# Tuning a minibinder against a DUF1573 protein

The target was a DUF1573 domain-containing protein from Flavobacteriaceae.

Target sequence: MIRKGFILLGAMSLVLFTSCKDDASKKIKSENVAQAAERDAQSKNFAAMTFDKTEHDFGTINEGDQVETKFTFTNTGSSPLLISNIKGSCGCTVPNDWPREPIAPGEKGEFTVKYNSTNKPNLKTNTVTVTANTEKGREMVRIKAFATPNPELEAKRAKAKADREARMKAQQEAQKAAAAKSGNDGHNH

Starting minibinder sequence: MSKKEKEMKKFERLMSMFDGPNMDYLIKEAGGKKNVKKVRKKINKMFEAGRKGDVEKFKKIVEEIKDEISEKMYEYYLWMLERLKKIQ

Structure prediction before any mutation:
């Protein structure tokens, strides 16, 4: 065996011999690093959520489409993970399918996020907030979508905008007229 | 603010997270429907003890409700108890 190892060194010595040494060295280092990481996690005594993805891009959809995705996570902390609430920003809903019971260290969980793109044309980004016993107390994921505007809804929004602008302009002209009247009275008196 | 005051604020946030419909759901699923109000009242007293730093009262109530909550929730409240001890 030792003589065969020396013969091979003539042709393959740098790769195979170094790999054997590196394997043994890496094993020792890996065990020491793992033990240190375990002690550090236990000393913090918090749960931790590590997500497989922290953002989901629905890509291009049509305004009025309802789309959904799942966020999967692992409790990478040393303590039981308890989720007290999951809430999305406007247009996002989180069904009651998320884990209610504590999730042990190393175990996985998931929740669904639904997005309704009605009246949310173009690019929108929405935040989903998980309230839990992590160090931060809140964990966040995001969804985004580009909803191609619905022509009828776009026309409706354009009309509403024009109506608001007309009211604002009329109010501005009324205030301007009232200020001019008040200034004339003060000047003549 | 002291380290103890900062840790107590974190502990109080943990307690306030469970003041809502999710807690009633967990009590019902674990202990049955008929005692939700009674068990929630005990949990509120446990949290009041926690806000005062009263480790012994917190522990006493955790043990009183052990059979009316799930094993996973009992272990979670033991985790809260250990945090409260470390803060004091």
């Amino acid at each position: 065996m030792i003589r065969k190892g020396f013969i091979l060194l003539g042709a393959m010595s740098l790769v195979l011999f170094t790999s054997c040494k590196d394997d043994a060295s890496k094993k020792i280092k890996s065990e020491n690093v793992a033990q240190a990481a375990e002690r550090d996690a236990q000393s913090k005594n918090f749960a931790a959520m590590t997500f497989d993805k922290t953002e989901h891009d629905f890509g291009t959809i049509n305004e009025g489409d309802q789309v959904e995705t799942k966020f999967t996570f692992t409790n990478t902390g040393s303590s039981p993970l308890l989720i007290s609430n999951i809430k999305g920003s406007c247009g996002c809903t989180v069904p009651n399918d998320w884990p209610r019971e504590p999730i042990a260290p190393g175990e996985k969980g998931e929740f669904t996020v639904k997005y309704n793109s009605t009246n949310k044309p173009n690019l929108k980004t929405n935040t989903v907030t998980v309230t839990a016993n992590t160090e931060k107390g809140r964990e966040m994921v995001r969804i985004k979508a580009f909803a191609t505007p619905n022509p009828e809804l776009e026309a409706k929004r354009a009309k509403a905008k024009a109506d608001r602008e007309a009211r604002m302009k009329a109010q501005q002209e009324a205030q301007k007229a009232a200020a001019a009247k008040s200034g004339n009275d003060g000047h003549n008196h | 603010m002291s380290k103890k005051e900062k840790e107590m604020k974190k502990f109080e946030r943990l307690m306030s997270m469970f003041d809502g419909p999710n807690m009633d759901y967990l009590i019902k699923e674990a202990g049955g429907k008929k005692n939700v109000k009674k068990v929630r009242k005990k949990i509120n007293k446990m949290f009041e003890a926690g806000r005062k730093g009263d480790v012994e009262k917190f522990k006493k109530i955790v043990e009183e409700i052990k059979d009316e909550i799930s094993e996973k929730m009992y272990e979670y409240y033991l985790w809260m108890l250990e945090r409260l001890k470390k803060i004091q």

All structures and mutation effects described here were predicted by computer rather than measured.

## 1. R83Y

With R83Y, the binder's engagement with the target was predicted to improve. Arg83, in the binder's fifth helix, had only grazed target Lys44, Asn45 and Phe46, whereas tyrosine packed against Phe46. Binder Lys10 also gained contact with Phe46 and a salt bridge to target Glu135, whose backbone formed a hydrogen bond with binder Arg13. Either the new contacts or the removal of a positive charge near Lys44 may have helped. This variant became the parent sequence.

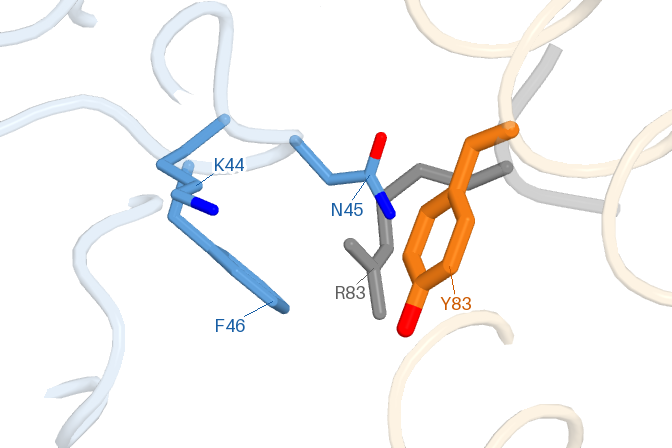
R83Y beside target Lys44, Asn45 and Phe46, with the old side chain in gray, the new one in orange and target residues in blue. The close-ups each come from a single predicted structure, whose polar contacts are dashed; the text counts only contacts that most of the models share.

## 2. Y25K/K72R

Y25K/K72R gave a better predicted binder than the parent sequence. In helix 5, Arg72 kept lysine's contact with target Pro102, adding a hydrogen bond to its backbone and a salt bridge to target Glu107. In helix 2, Lys25 traded tyrosine's packing on target Arg100 for a close approach of like charges, and binder Glu29 ended up near target Glu101, another like-charged pair. Arginine's extra bonds seemed the likelier benefit, although the mutations were not tested separately. Both were carried forward.

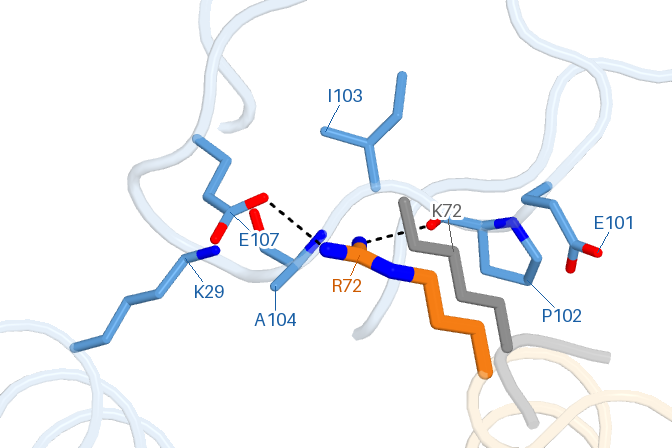
K72R with nearby target residues, including Glu101, Pro102 and Glu107.

## 3. Y76S

The binder with Y76S was predicted to be a far weaker hit than the parent sequence. Tyr76, in helix 5, had rested against target Leu82, Pro102 and Asn133. With serine there, the binder could not be placed reliably on the target. The small side chain probably could not replace a ring that spanned this largely nonpolar patch, and tyrosine stayed.

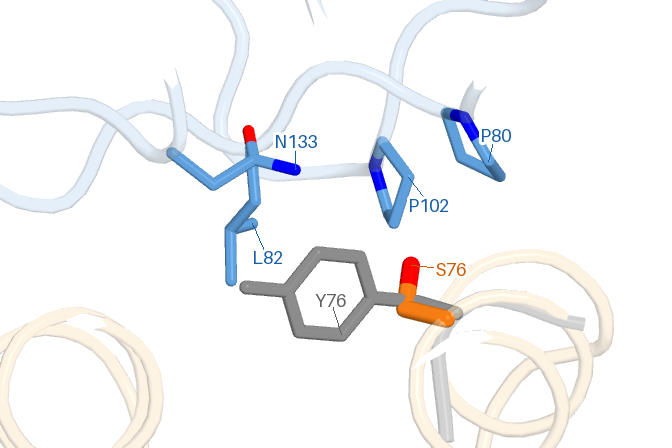
Y76S laid onto the parent's pose, with target Pro80, Leu82, Pro102 and Asn133.

## 4. L14E

The L14E variant was expected to bind the target worse. Leu14, in helix 1, had touched target Phe46 and Asn133; glutamate kept only Asn133, adding a hydrogen bond to it. Contacts shifted elsewhere too: despite some gains, binder Met73 lost target Pro102, and binder Trp79 lost its hydrogen bond to the backbone of target Asn45. A carboxylate, which is costly to strip of water, may have suited this site poorly. The mutation was dropped.

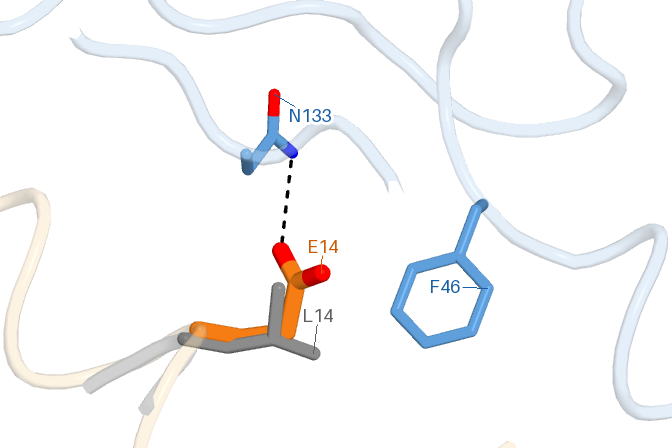
L14E near target Phe46 and Asn133, with the old binder laid onto the new pose.

## 5. R72P

For predicted binding, R72P was very harmful. Proline still touched target Pro102, but arginine's hydrogen bond to that backbone and its salt bridge to target Glu107 disappeared. Binder Lys10 also lost target Phe46. Lacking a backbone NH, proline may additionally have disturbed the start of helix 5. Arg72 was retained.

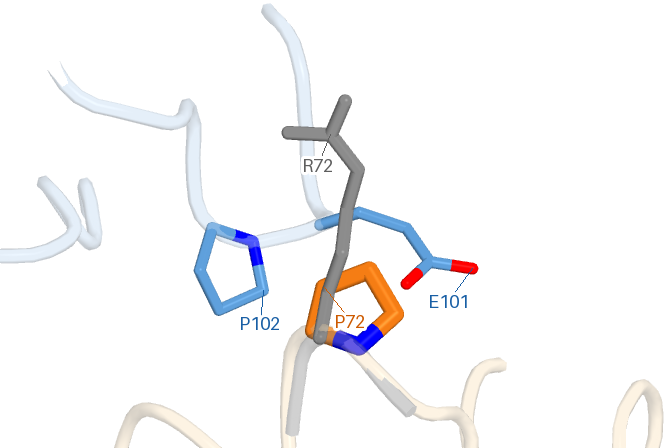
R72P near target Glu101 and Pro102, with the old binder laid onto the new pose.

## 6. L26M/M73F

In this binder, L26M/M73F boosted modelled binding. Met73 in helix 5 had reached only target Pro102, while the broader phenylalanine also met Leu82 and Glu101. In helix 2, Met26 gave up leucine's contacts with target Arg100 and Glu101 and just brushed Leu82. Together they may have fitted the nonpolar surface better, but neither could be credited alone. Both joined the parent sequence.

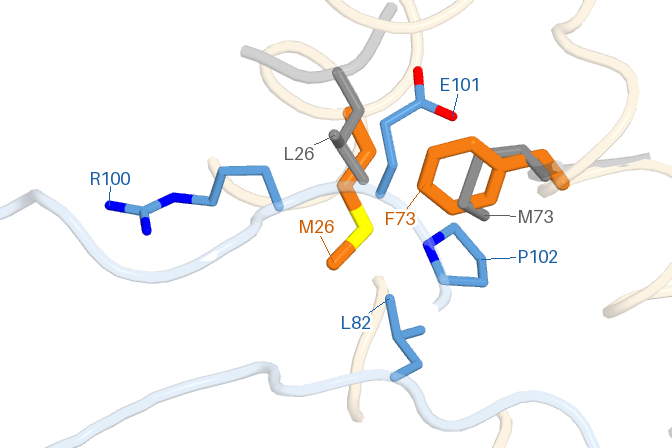
L26M/M73F with target Leu82, Arg100, Glu101 and Pro102.

## 7. Y77F

Once the binder took on Y77F, its predicted engagement with the target was enhanced. Neither ring at this helix 5 position made lasting contact with the target, so direct contacts did not explain the gain. Elsewhere, binder Arg13 began touching target Gly137. Removing the hydroxyl may have altered the binder's own packing. The mutation was kept.

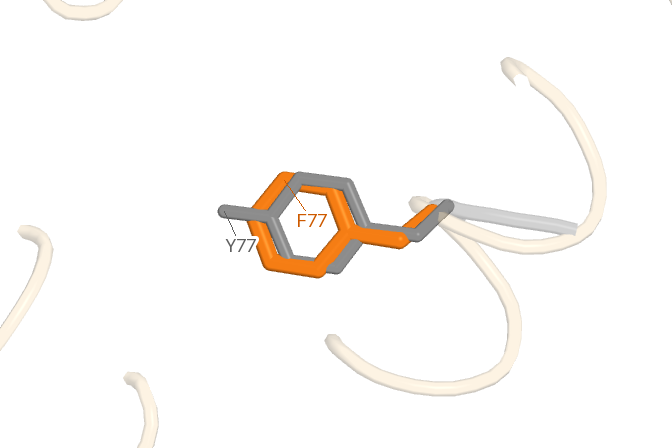
Y77F, with no target residue close enough to be drawn.

## 8. Y83T/K86H

Y83T/K86H left the binder's predicted binding on par with the parent sequence. Near the end of helix 5, Thr83 lost tyrosine's packing against target Phe46, and His86 lost lysine's faint contact with target Asn45. The ring therefore looked dispensable here, hinting that the earlier R83Y gain owed something to removing arginine. Neither mutation was adopted.

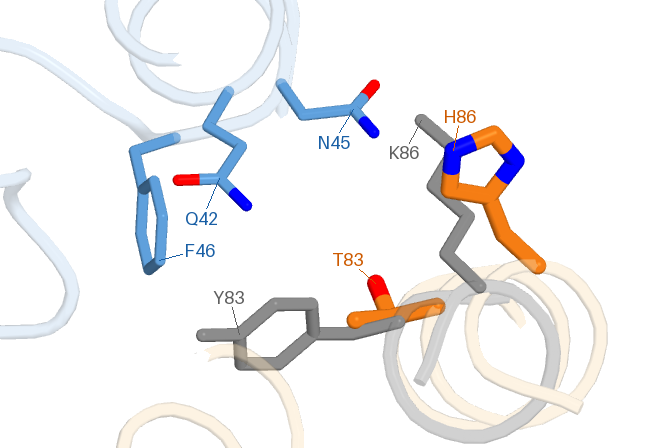
Y83T/K86H with target Gln42, Asn45 and Phe46.

## 9. E29Y/E75I

The binder with E29Y/E75I was computed to be a comparable hit to the parent sequence. Tyr29 in helix 2 kept glutamate's contact with target Arg100 and added Glu101. Ile75 in helix 5 met target Ala37, where glutamate had only skimmed Pro80. Binder Trp79, Glu82 and Lys86 gained contacts with target Ser43, Ala41 and Lys44, respectively. This wider footprint brought no clear benefit, and the parent sequence stood.

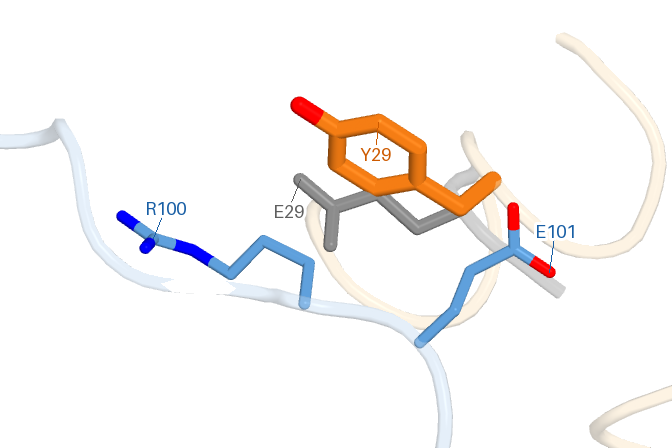
E29Y near target Arg100 and Glu101, with the old binder laid onto the new pose.

## 10. F73M

The F73M variant was predicted to bind about as well as the parent sequence. Restoring methionine kept the contact with target Pro102 but lost Leu82 and Glu101. Either hydrophobic side chain apparently sufficed, which cautioned against attributing the L26M/M73F gain to the ring alone. Phe73 stayed.

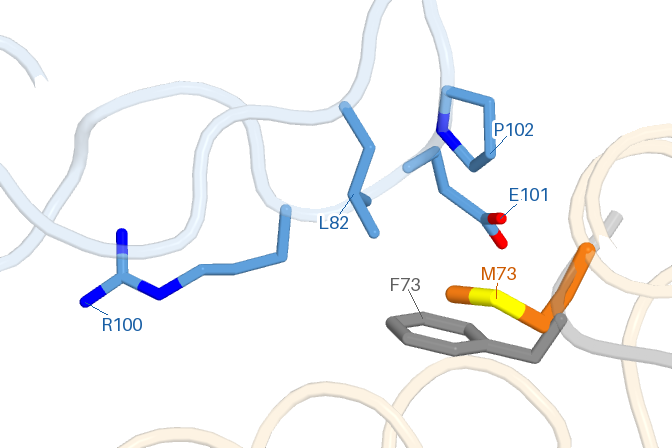
F73M with target Leu82, Arg100, Glu101 and Pro102.

## 11. M17T

For modelled binding, M17T was harmful. From helix 1, Met17 had stretched across target Leu82, Ser84, Ala132 and Asn133, while threonine reached only Ser84. The short, polar side chain probably left this surface underfilled, and its branching is also less suited to a helix. Methionine was retained.

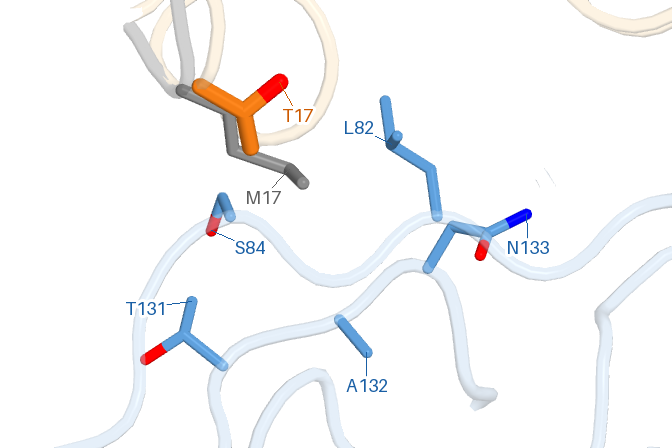
M17T with target Leu82, Ser84, Thr131, Ala132 and Asn133.

## 12. E29Y

In this binder, E29Y alone did not appreciably alter predicted binding. Tyrosine lay against target Arg100 just as glutamate had, suggesting that this contact had little preference between an acid and an aromatic ring. The parent sequence was unchanged.

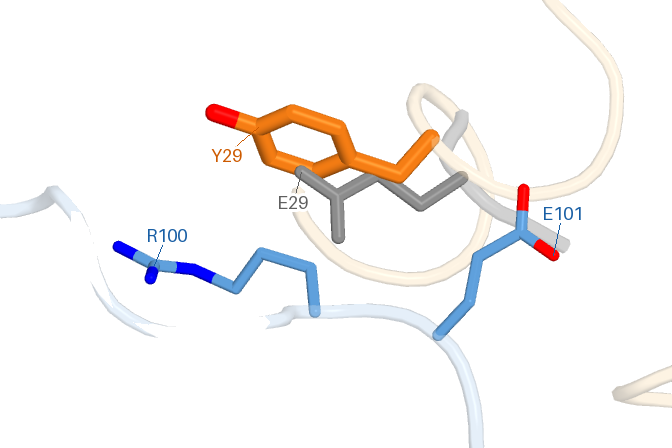
E29Y with target Arg100 and Glu101.

## 13. R72I

With R72I, the binder's engagement with the target was expected to be impaired. Isoleucine kept contact with target Glu101 and Pro102 and added Pro80 and Ala104, but could form neither the hydrogen bond to Pro102 nor the salt bridge to Glu107. Binder Phe73 also lost target Glu101, and binder Trp79 lost target Pro80. As with proline, nonpolar contact seemed a poor substitute for arginine's polar bonds. The mutation was discarded.

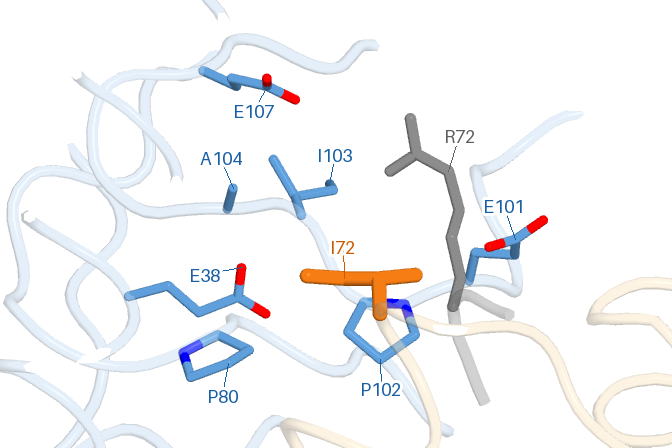
R72I with nearby target residues, including Pro80, Glu101, Pro102, Ala104 and Glu107.

## 14. N22T/Y83W

N22T/Y83W gave a poorer predicted binder than the parent sequence. In helix 2, Thr22 lost asparagine's hydrogen bond to the backbone of target Ser84. Trp83 kept target Phe46 and added Asn45, but binder Lys10 lost its salt bridge to target Glu135, and binder Arg13 lost its hold on target Lys136 and Gly137. The missing hydrogen bond, the bulkier ring or both could have been responsible. Neither mutation was kept.

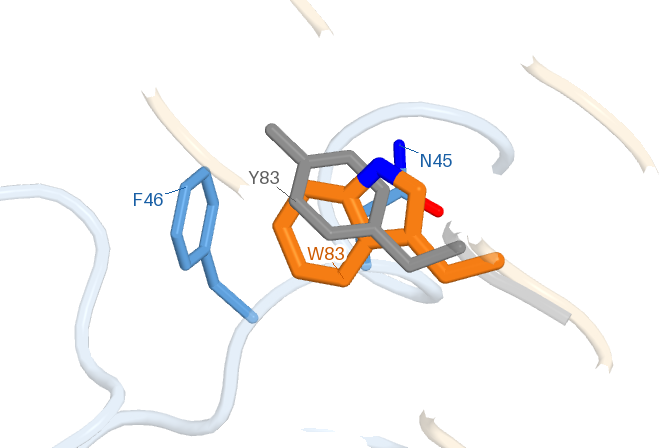
Y83W with target Asn45 and Phe46.

## 15. K25R

The binder with K25R was modelled as a comparable hit to the parent sequence. Arginine lost lysine's packing against target Asn96 and Arg100 while keeping a positive charge near Arg100. That packing apparently counted for little, and Lys25 remained.

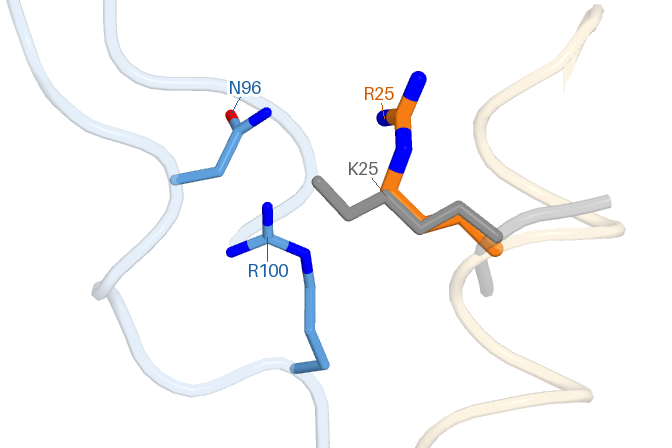
K25R with target Asn96 and Arg100.

## 16. E75Q

The E75Q variant was expected to bind about as well as the parent sequence. Glutamate and glutamine both made only glancing contact with target Pro80, so the charge at this peripheral position probably mattered little. The mutation was not carried forward.

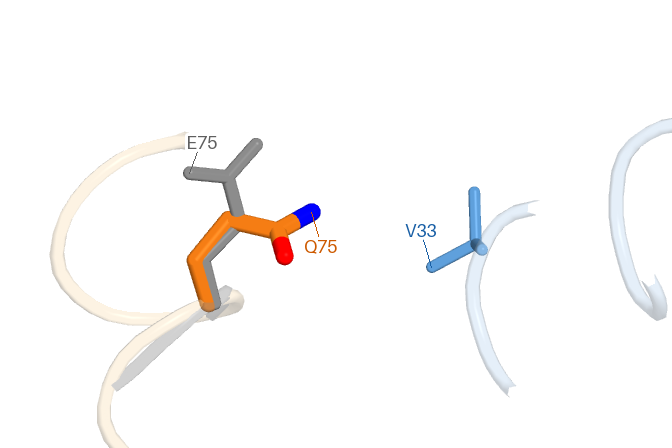
E75Q with target Val33, with the old binder laid onto the new pose.

## The final design

The best design was variant 7, carrying Y25K/L26M/K72R/M73F/Y77F/R83Y. It was predicted to bind far better than the starting sequence, with a confidently modelled interface.

Final sequence: MSKKEKEMKKFERLMSMFDGPNMDKMIKEAGGKKNVKKVRKKINKMFEAGRKGDVEKFKKIVEEIKDEISERFYEYFLWMLEYLKKIQ

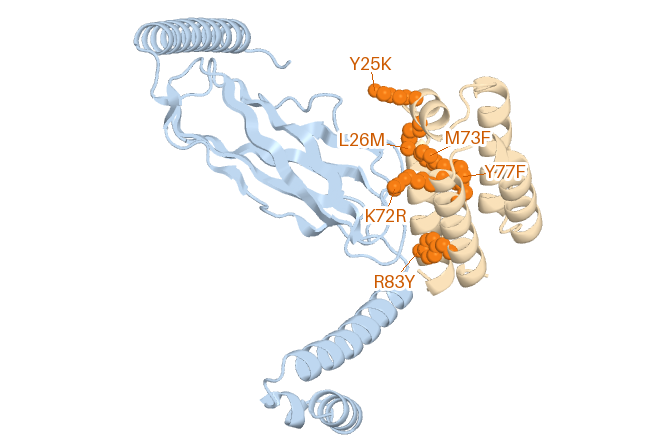
The final complex, with the target in pale blue, the binder in pale orange and side chains that differ from the start as orange spheres.

## What this target wants from a binder

The predictions favored substantial hydrophobic side chains over target Leu82, Pro102 and Asn133. On the binder, that meant a ring at Tyr76, a long side chain at Met17, a nonpolar one at Leu14, and either phenylalanine or methionine at position 73. Binder Phe18 and Trp79 also packed against the target but were never varied.

Around that core, the favored designs made specific polar contacts. Binder Arg72 linked the backbone of target Pro102 with Glu107. Binder Lys10 paired with target Glu135, while binder Arg13 and Asn22 hydrogen-bonded to the target backbone, although these three were never tested individually. Away from the interface, phenylalanine was preferred to tyrosine at binder position 77.

Binder positions 25, 29, 75 and 86 tolerated the changes tried, and position 83 fared better with tyrosine than arginine without appearing to require a ring. The predictions argued against small polar residues at 17 or 76, an acid at 14, proline or isoleucine at 72, and the N22T/Y83W pair.